# Shaping a nanobody against a winged helix protein

The target is a winged helix DNA-binding domain-containing protein from Polynucleobacter, possibly just one domain of it.

Target sequence: MGNTYLRFFRLMSAINNPAFPTLDDTSRKILEVVSAEAYLSNRYLTVKQLIEMNALGSKANLHSRLLGLVESGYIKLVPQSDARYKDIIPTAKTKKYFDTLSKAIKKSLEA

Starting nanobody: QVQLQESGGGLVQAGGSLRLSCAASGNIDNFAGPGWYRQAPGKEREFVAAINTFDRPRYADSVKGRFTISRDNAKNTVYLQMNSLKPEDTAVYYCASERGRYWGQGTQVTVSS

Structure prediction before any mutation:
Amino acid sequence: MGNTYLRFFRLMSAINNPAFPTLDDTSRKILEVVSAEAYLSNRYLTVKQLIEMNALGSKANLHSRLLGLVESGYIKLVPQSDARYKDIIPTAKTKKYFDTLSKAIKKSLEA
Amino acid sequence: QVQLQESGGGLVQAGGSLRLSCAASGNIDNFAGPGWYRQAPGKEREFVAAINTFDRPRYADSVKGRFTISRDNAKNTVYLQMNSLKPEDTAVYYCASERGRYWGQGTQVTVSS
């Protein structure tokens, strides 16, 4: 009888693979929030919606982390029809990131 | 710049089916938020379908239940399966990325009655 979370943690800690890079806590939270909205609700959050989530951090810090995620290739900022609003669109790199996590969870269940 | 190349258009009888493909090449970092739009002569370009990063699709009401969007990330390709075609579906179909920041050249779909 095993502990699935501890096996998952061990798998995640042992990963030294460019396909699963280490992100700081705030950047990871941003990717999680944006990706969950896209996956579960089929909606892209806007930049305004994200930076107003004060539980994640200050507006300036969140905006800075968003720009870092753009530079790292995890997201694109794409204007809506009303150009005052920009969607945060996760890229294929972000999908690979969460696919790697999902595979690790599955492996943790097999033991 | 990303290059988008559509294929699979043609002439088909009403009730028939076609499958469009859109292959992305060049700067594939710009292949985000892909989708399909169409433009009939004398009409504005209209949204048809899009597929999000996690493979959740969105459709215009006029095509729901008849069209299916899908993607193959390994091939950087997006597909539009069009079933139960109607003469009203006659248009040039365009692949787009980033909600129309990048467009393909279009492929003609003609549905005869």
């Amino acid at each position: 009888m095993g502990n699935t979370y501890l096996r998952f943690f061990r798998l995640m800690s042992a990963i030294n693979n460019p396909a699963f890079p280490t992100l700081d806590d705030t950047s990871r939270k941003i990717l999680e929030v944006v990706s969950a909205e896209a996956y579960l609700s089929n909606r892209y959050l806007t930049v305004k919606q994200l930076i107003e989530m004060n539980a994640l951090g200050s507006k300036a810090n969140l905006h800075s982390r968003l720009l870092g995620l753009v530079e790292s290739g995890y997201i694109k900022l794409v204007p809506q029809s009303d150009a005052r609003y920009k969607d945060i669109i996760p890229t294929a790199k972000t999908k690979k990131y969460f696919d790697t996590l999902s595979k690790a969870i599955k492996k943790s269940l097999e033991a | 710049q990303v290059q988008l190349q559509e294929s699979g258009g043609g002439l088909v009888q009403a009730g028939g089916s076609l499958r469009l493909s859109c292959a992305a090449s060049g700067n594939i970092d710009n292949f985000a938020g892909p989708g399909w739009y169409r433009q009939a002569p004398g009409k504005e370009r209209e949204f048809v379908a899009a597929i999000n990063t996690f493979d959740r699709p969105r459709y215009a009401d006029s095509v729901k239940g008849r069209f299916t969007i899908s993607r193959d990330n390994a091939k950087n390709t997006v597909y539009l399966q069009m079933n139960s075609l109607k003469p009203e579906d006659t248009a040039v179909y365009y692949c787009a990325s980033e909600r129309g920041r990048y467009w393909g050249q279009g492929t003609q779909v003609t549905v005869s009655s």

All structures and binding changes here are computed predictions, not observations. Residues are numbered sequentially along each chain, not by an antibody scheme.

The starting binder engages with all three CDR loops. In CDR2, Phe54 lies against the target's helical residues Ser35, Ala38, Tyr39, Lys95 and Phe98, as well as Pro90, while its neighbours hydrogen-bond to the target loop carrying Asn42 and Tyr44. CDR1 and CDR3 meet at the target's Lys76, on a strand. This design is the current lead as we begin.

## 1. G33M, T53M and D55Y

In silico, this candidate's affinity falls far below the current lead's. Thr53 in CDR2 normally hydrogen-bonds to the target's Tyr44 and Pro90, while Gly33 in CDR1 and Asp55 in CDR2 only graze the surface. All three side chains grow, so crowding is plausible, but no reliable pose emerges to show it.

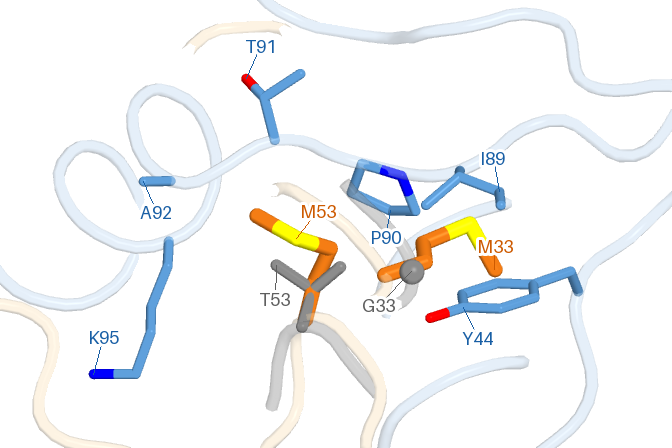
T53M and G33M overlaid on the earlier pose near target Tyr44, Ile89 and Pro90, with old side chains gray, new ones orange and target residues blue. Dashes in these pictures mark polar contacts in a single prediction; the description keeps to bonds found in a majority of the models.

## 2. D29N and R99K

Next we look at D29N with R99K, and the predicted call is much weaker binding. Arg99 in CDR3 forms a salt bridge with the target's Asp87, and Asp29 in CDR1 bonds to target Lys76 through its backbone. Conservative changes might preserve both, but the pose is uncertain and the loss unexplained.

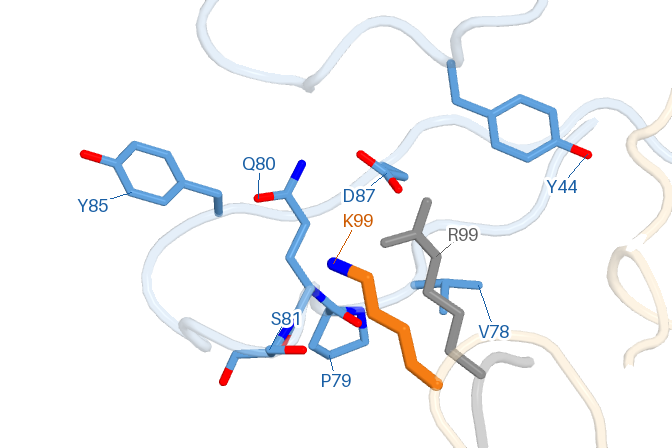
R99K overlaid on the earlier pose near target Val78 and Asp87.

## 3. D29Q and N52I

The flag on D29Q with N52I is a large predicted affinity loss. Asn52 in CDR2 hydrogen-bonds to the target's Asn42 and Ala38 backbone, which an isoleucine side chain cannot do. Without a dependable pose, we cannot separate that from the change at 29.

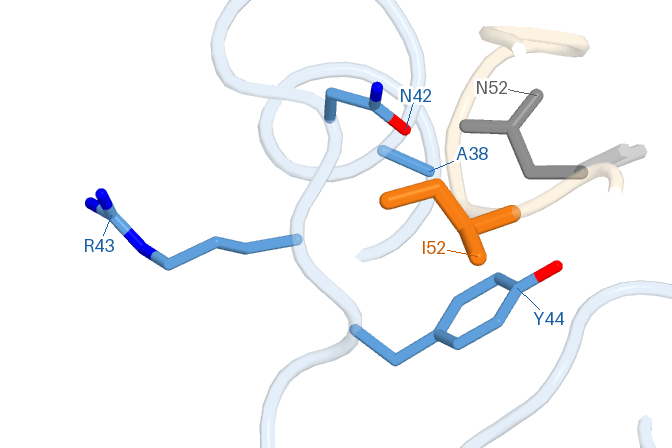
N52I overlaid on the earlier pose near target Ala38, Asn42 and Tyr44.

## 4. D29R and T53I

When it comes to D29R with T53I, modelled binding gets far worse. The candidate cannot be placed confidently. Arginine brings positive charge to a lysine-rich target face, and isoleucine enlarges the side chain beside target Pro90. Either might hurt.

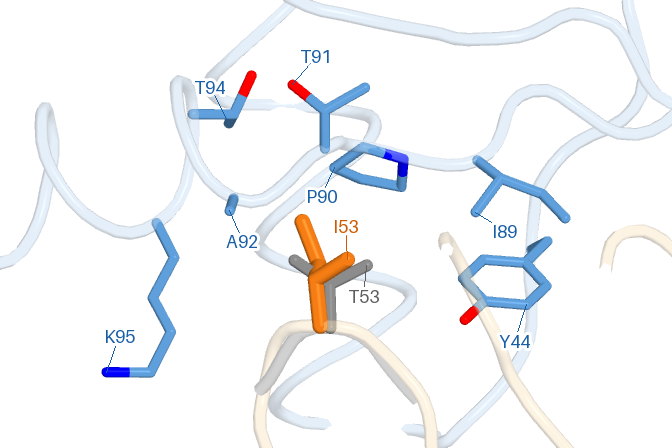
T53I overlaid on the earlier pose near target Tyr44, Pro90 and Lys95.

## 5. N30D and D55Y

N30D with D55Y leaves the predicted hold much looser. Asn30 in CDR1 hydrogen-bonds to the target's Lys76, a natural partner for aspartate too. No trustworthy pose results, but suspicion leans toward the bulky Tyr55, also present in candidate 1.

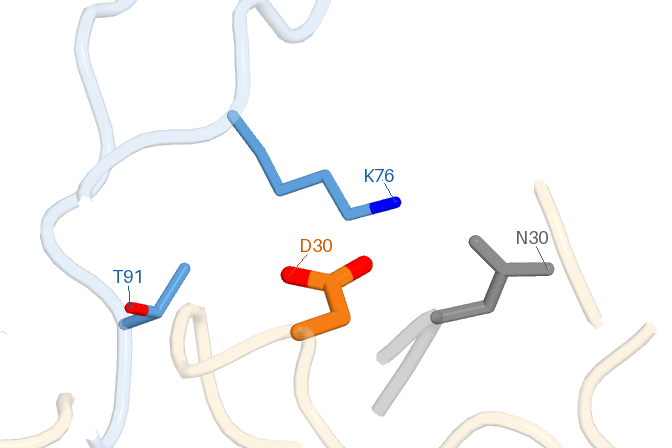
N30D overlaid on the earlier pose near target Lys76 and Thr91.

## 6. G33L and E98G

With G33L and E98G, computed affinity declines relative to the current lead. Leu33 gains packing against the target's Tyr44 and Ile89. In CDR3, however, glycine gives up Glu98's salt bridge to target Lys76 and most of its contact with Val78. Binder Asn30 also loses Lys76, and the new packing apparently cannot compensate.

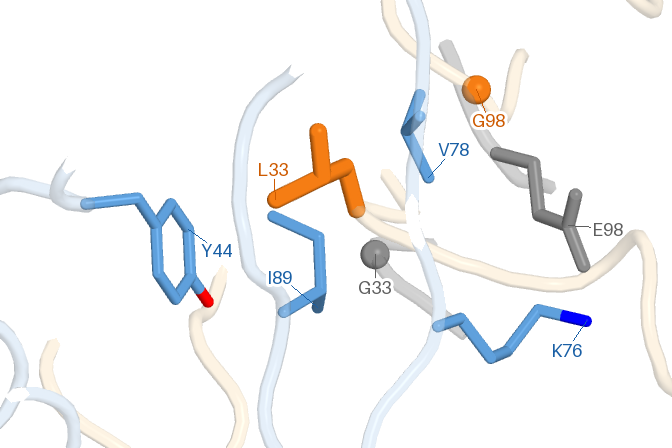
G33L and E98G with target Tyr44, Lys76, Val78 and Ile89.

## 7. N30D, T53L and E98Y

For N30D, T53L and E98Y, the prediction is reduced binding. The pose shifts: Asp30 forms a salt bridge with the target's Lys76, Leu53 trades hydrogen bonds for packing on Pro90, Thr91 and Lys95, and Tyr98 leaves Lys76 for Arg43 and Tyr44. Binder Phe54 slips off target Ala38 and Pro90, which may outweigh the gains.

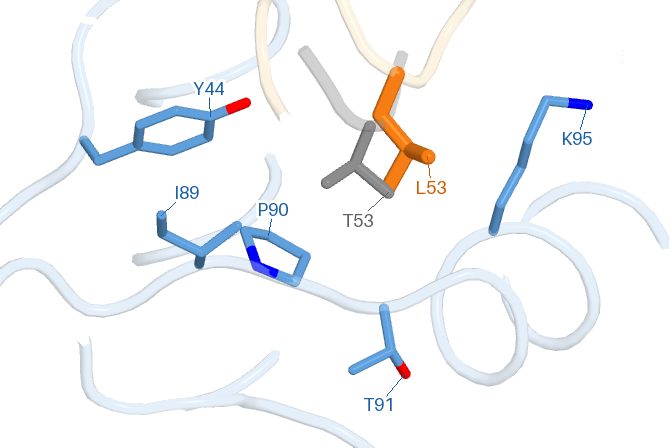
T53L with target Pro90, Thr91 and Lys95.

## 8. N30D, G33I and F54L

N30D, G33I and F54L are flagged for a steep drop in predicted affinity. Leucine lacks the broad ring that Phe54 spreads against the target's helices, and isoleucine adds bulk at 33. Both are possible causes, with no settled pose to decide between them.

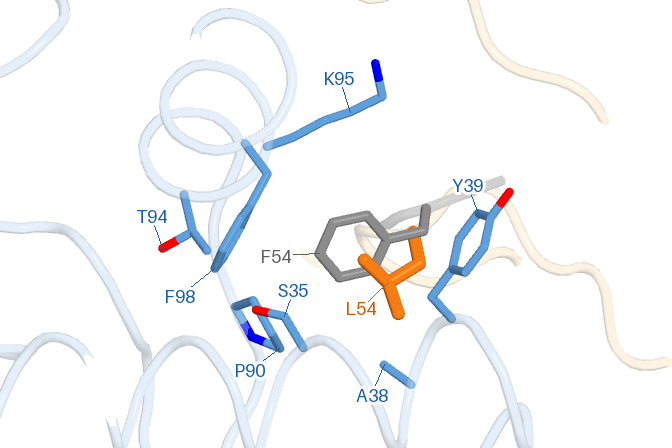
F54L overlaid on the earlier pose near target Ala38, Tyr39, Pro90 and Phe98.

## 9. D29E, T53D and F54W

As for D29E, T53D and F54W, expected binding gets much worse. Aspartate puts a charge where Thr53 rests on the target's Pro90, and tryptophan may be too large for Phe54's site. The pose is too doubtful to confirm either idea.

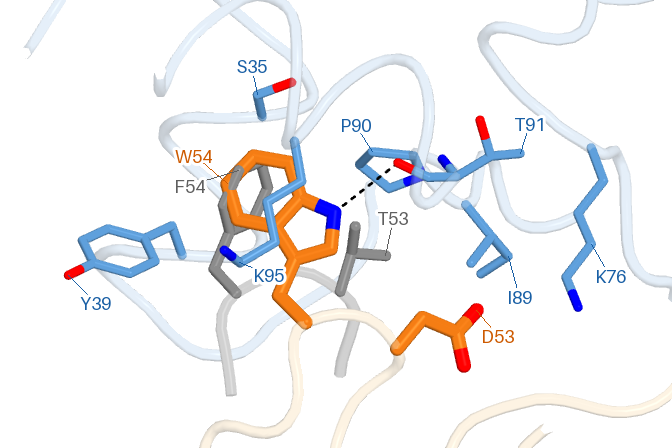
F54W and T53D with target Ser35, Tyr39, Pro90 and Lys95.

## 10. N52S and R56Y

N52S with R56Y leaves the modelled grip far weaker, with no credible placement. Asn52 and Arg56, both in CDR2, bond to the target backbone at Ala38 and Tyr39 respectively. Serine may be too short, and tyrosine too differently shaped, to keep those bonds.

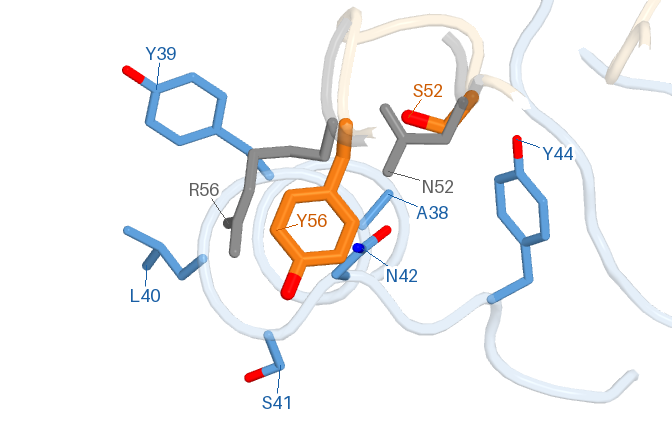
R56Y and N52S overlaid on the earlier pose near target Ala38, Tyr39 and Asn42.

## 11. E98A and R99L

In silico, E98A with R99L lowers affinity sharply. Neither new side chain can maintain CDR3's salt bridges to the target's Lys76 and Asp87. Losing both with no replacement could explain the result, though the pose is unresolved.

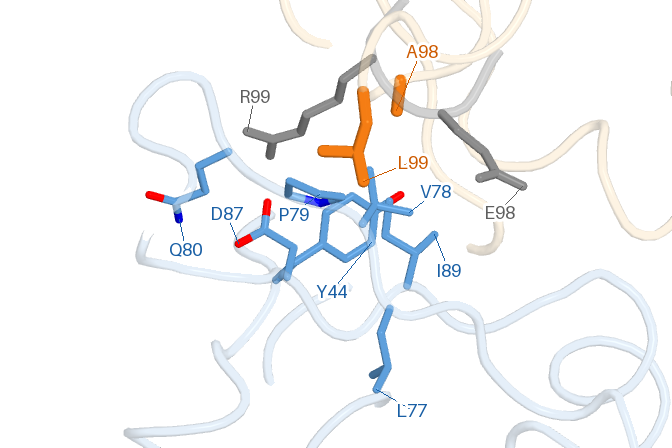
R99L and E98A overlaid on the earlier pose near target Val78, Asp87 and Ile89.

## 12. N52S, D55Y and R56D

Turning to N52S, D55Y and R56D, the predicted call is greatly reduced binding, without a reliable pose. Unlike Arg56, aspartate cannot donate a hydrogen bond to the target's Tyr39 carbonyl. The other two changes have appeared in poor candidates already, so blame cannot be assigned.

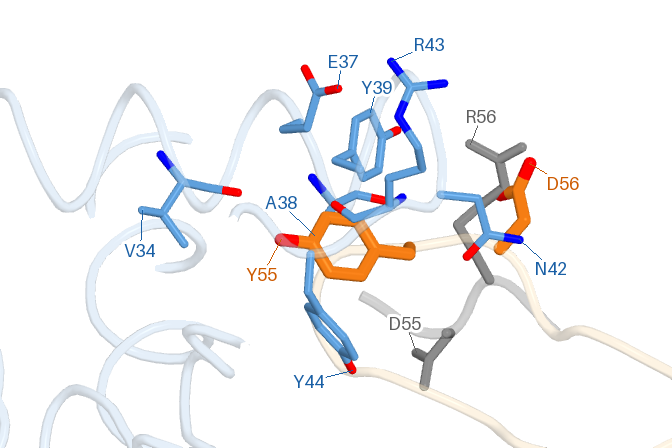
R56D and D55Y overlaid on the earlier pose near target Ala38, Tyr39 and Asn42.

## 13. N30D, T53V and R99D

The flag on N30D, T53V and R99D is a predicted affinity gain. All three carry forward as the current lead.

Asp30 turns a hydrogen bond with the target's Lys76 into a salt bridge. Val53, threonine's size but nonpolar, exchanges hydrogen bonds for packing on target Pro90, Thr91 and Lys95. Asp99 gives up target Asp87 and makes only faint contact.

The pose also shifts. Binder Asp29 gains a salt bridge to target Lys96, and the backbones of Asp29 and Phe31 bond to those of target Lys93 and Ala92. Binder Glu98 moves from Lys76 to Tyr44, and Asn52 loses its bond to Asn42. Better charge matching probably helps, but no single change earns the credit: N30D also appears in three weaker candidates.

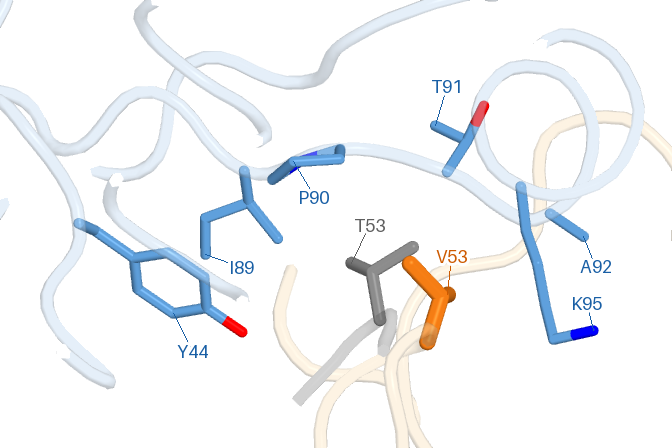
T53V with target Pro90, Thr91, Ala92 and Lys95.

## 14. D29Y and D99F

When it comes to D29Y with D99F, predicted binding is far worse than the current lead's, and the pose becomes uncertain. Tyrosine cannot keep Asp29's salt bridge to the target's Lys96, and phenylalanine removes an acid near Lys76. This fits a preference for negative charge here.

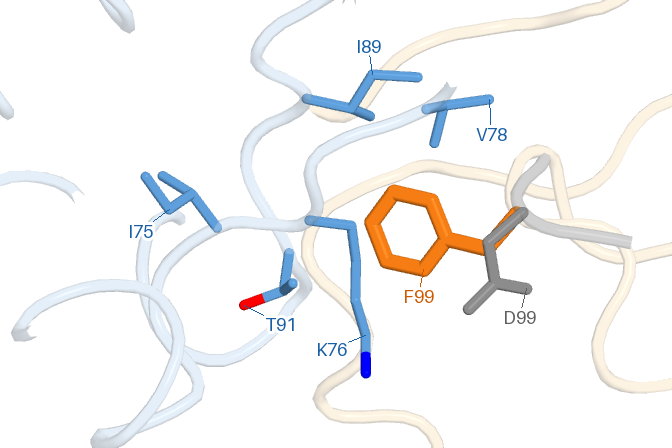
D99F overlaid on the earlier pose near target Lys76, Val78 and Ile89.

## 15. R56V and E98L

R56V with E98L leaves the computed hold much looser. Val56 still touches the target's Tyr39 and Asn42 but loses arginine's bond to the Tyr39 backbone. Leu98 loses glutamate's bond to target Tyr44 and merely brushes it, and binder Asn52 stops packing there too. Nonpolar contact seems a poor substitute for these hydrogen bonds.

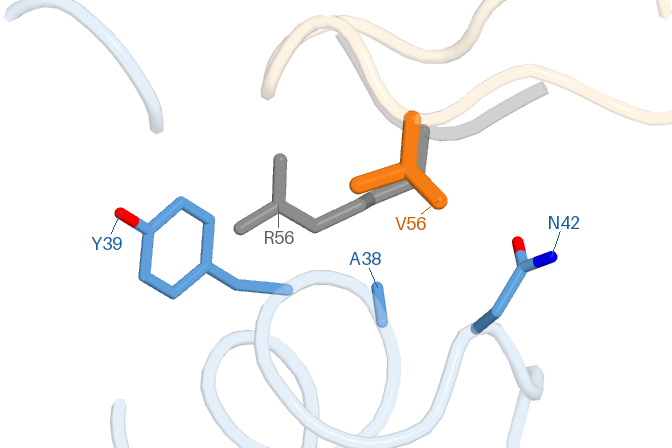
R56V with target Ala38, Tyr39 and Asn42.

## 16. F31M and R101I

With F31M and R101I, modelled affinity improves, and both changes join the current lead. Met31 in CDR1 keeps the backbone bond to the target's Ala92. In CDR3, Arg101 had placed a positive charge near target Lys76, whereas Ile101 makes no lasting contact.

Binder Asp99 now forms a salt bridge with Lys76, and Asp29 and Val53 add packing on target Lys93 and Ala92, though contacts with Gly73 and Ile89 fade. Relief of repulsion is a likely reason, but neither change is tested alone.

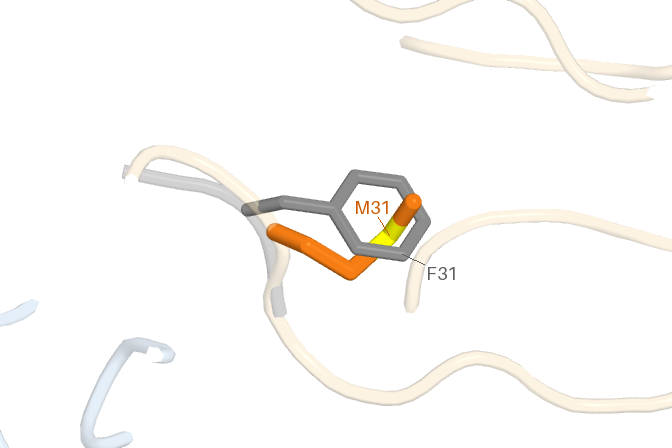
F31M, with no target residue close enough to be drawn.

## 17. F54E, R58H and E98T

For F54E, R58H and E98T, the prediction is much weaker binding, with no dependable pose. Glutamate puts a charge in Phe54's largely nonpolar site, and threonine may not reach the target's Tyr44 as Glu98 does. Arg58 in CDR2 hardly touches the target, making its change a less obvious suspect.

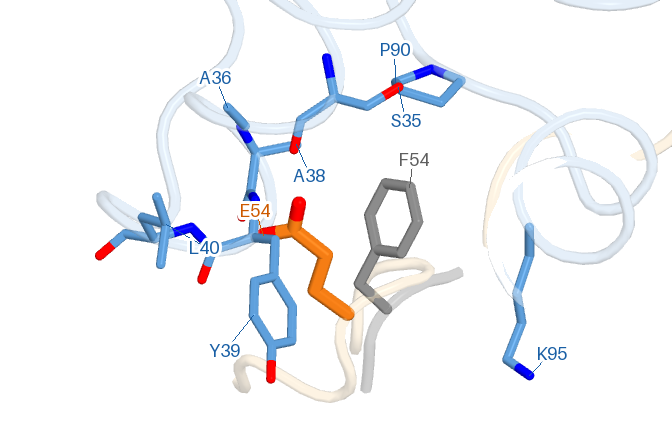
F54E overlaid on the earlier pose near target Ala38, Tyr39, Pro90 and Lys95.

## What the target wants

The best design overall is candidate 16, carrying N30D, F31M, T53V, R99D and R101I. It is predicted to bind far better than the start, with a confidently modelled interface.

Final sequence: QVQLQESGGGLVQAGGSLRLSCAASGNIDDMAGPGWYRQAPGKEREFVAAINVFDRPRYADSVKGRFTISRDNAKNTVYLQMNSLKPEDTAVYYCASEDGIYWGQGTQVTVSS

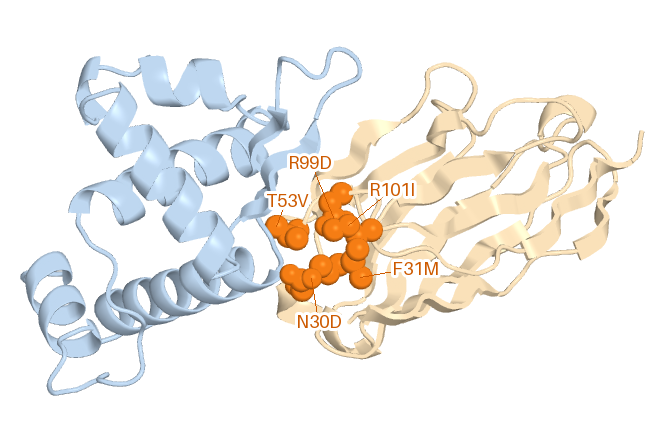
The whole final complex, with the target pale blue, the binder pale orange and side chains that differ from the start as orange spheres.

The predictions favor acids facing the target's lysines: binder Asp30 and Asp99 at Lys76, and Asp29 at Lys96, with no competing positive charge at 101. CDR1 also bonds backbone to backbone with target Ala92 and Lys93.

In CDR2, they favor a compact nonpolar valine at 53 against target Pro90 to Ala92, and phenylalanine at 54 between the helices. Around these, binder Asn52, Arg56 and Glu98 supply hydrogen bonds to target Ala38, Tyr39 and Tyr44, respectively.

Candidates with bulk at binder positions 33, 53 or 55, or with replacements at 29, 52, 54, 56 or 98, all fare worse in the predictions. Since changes always come in groups, these are patterns to be wary of, not separately established effects.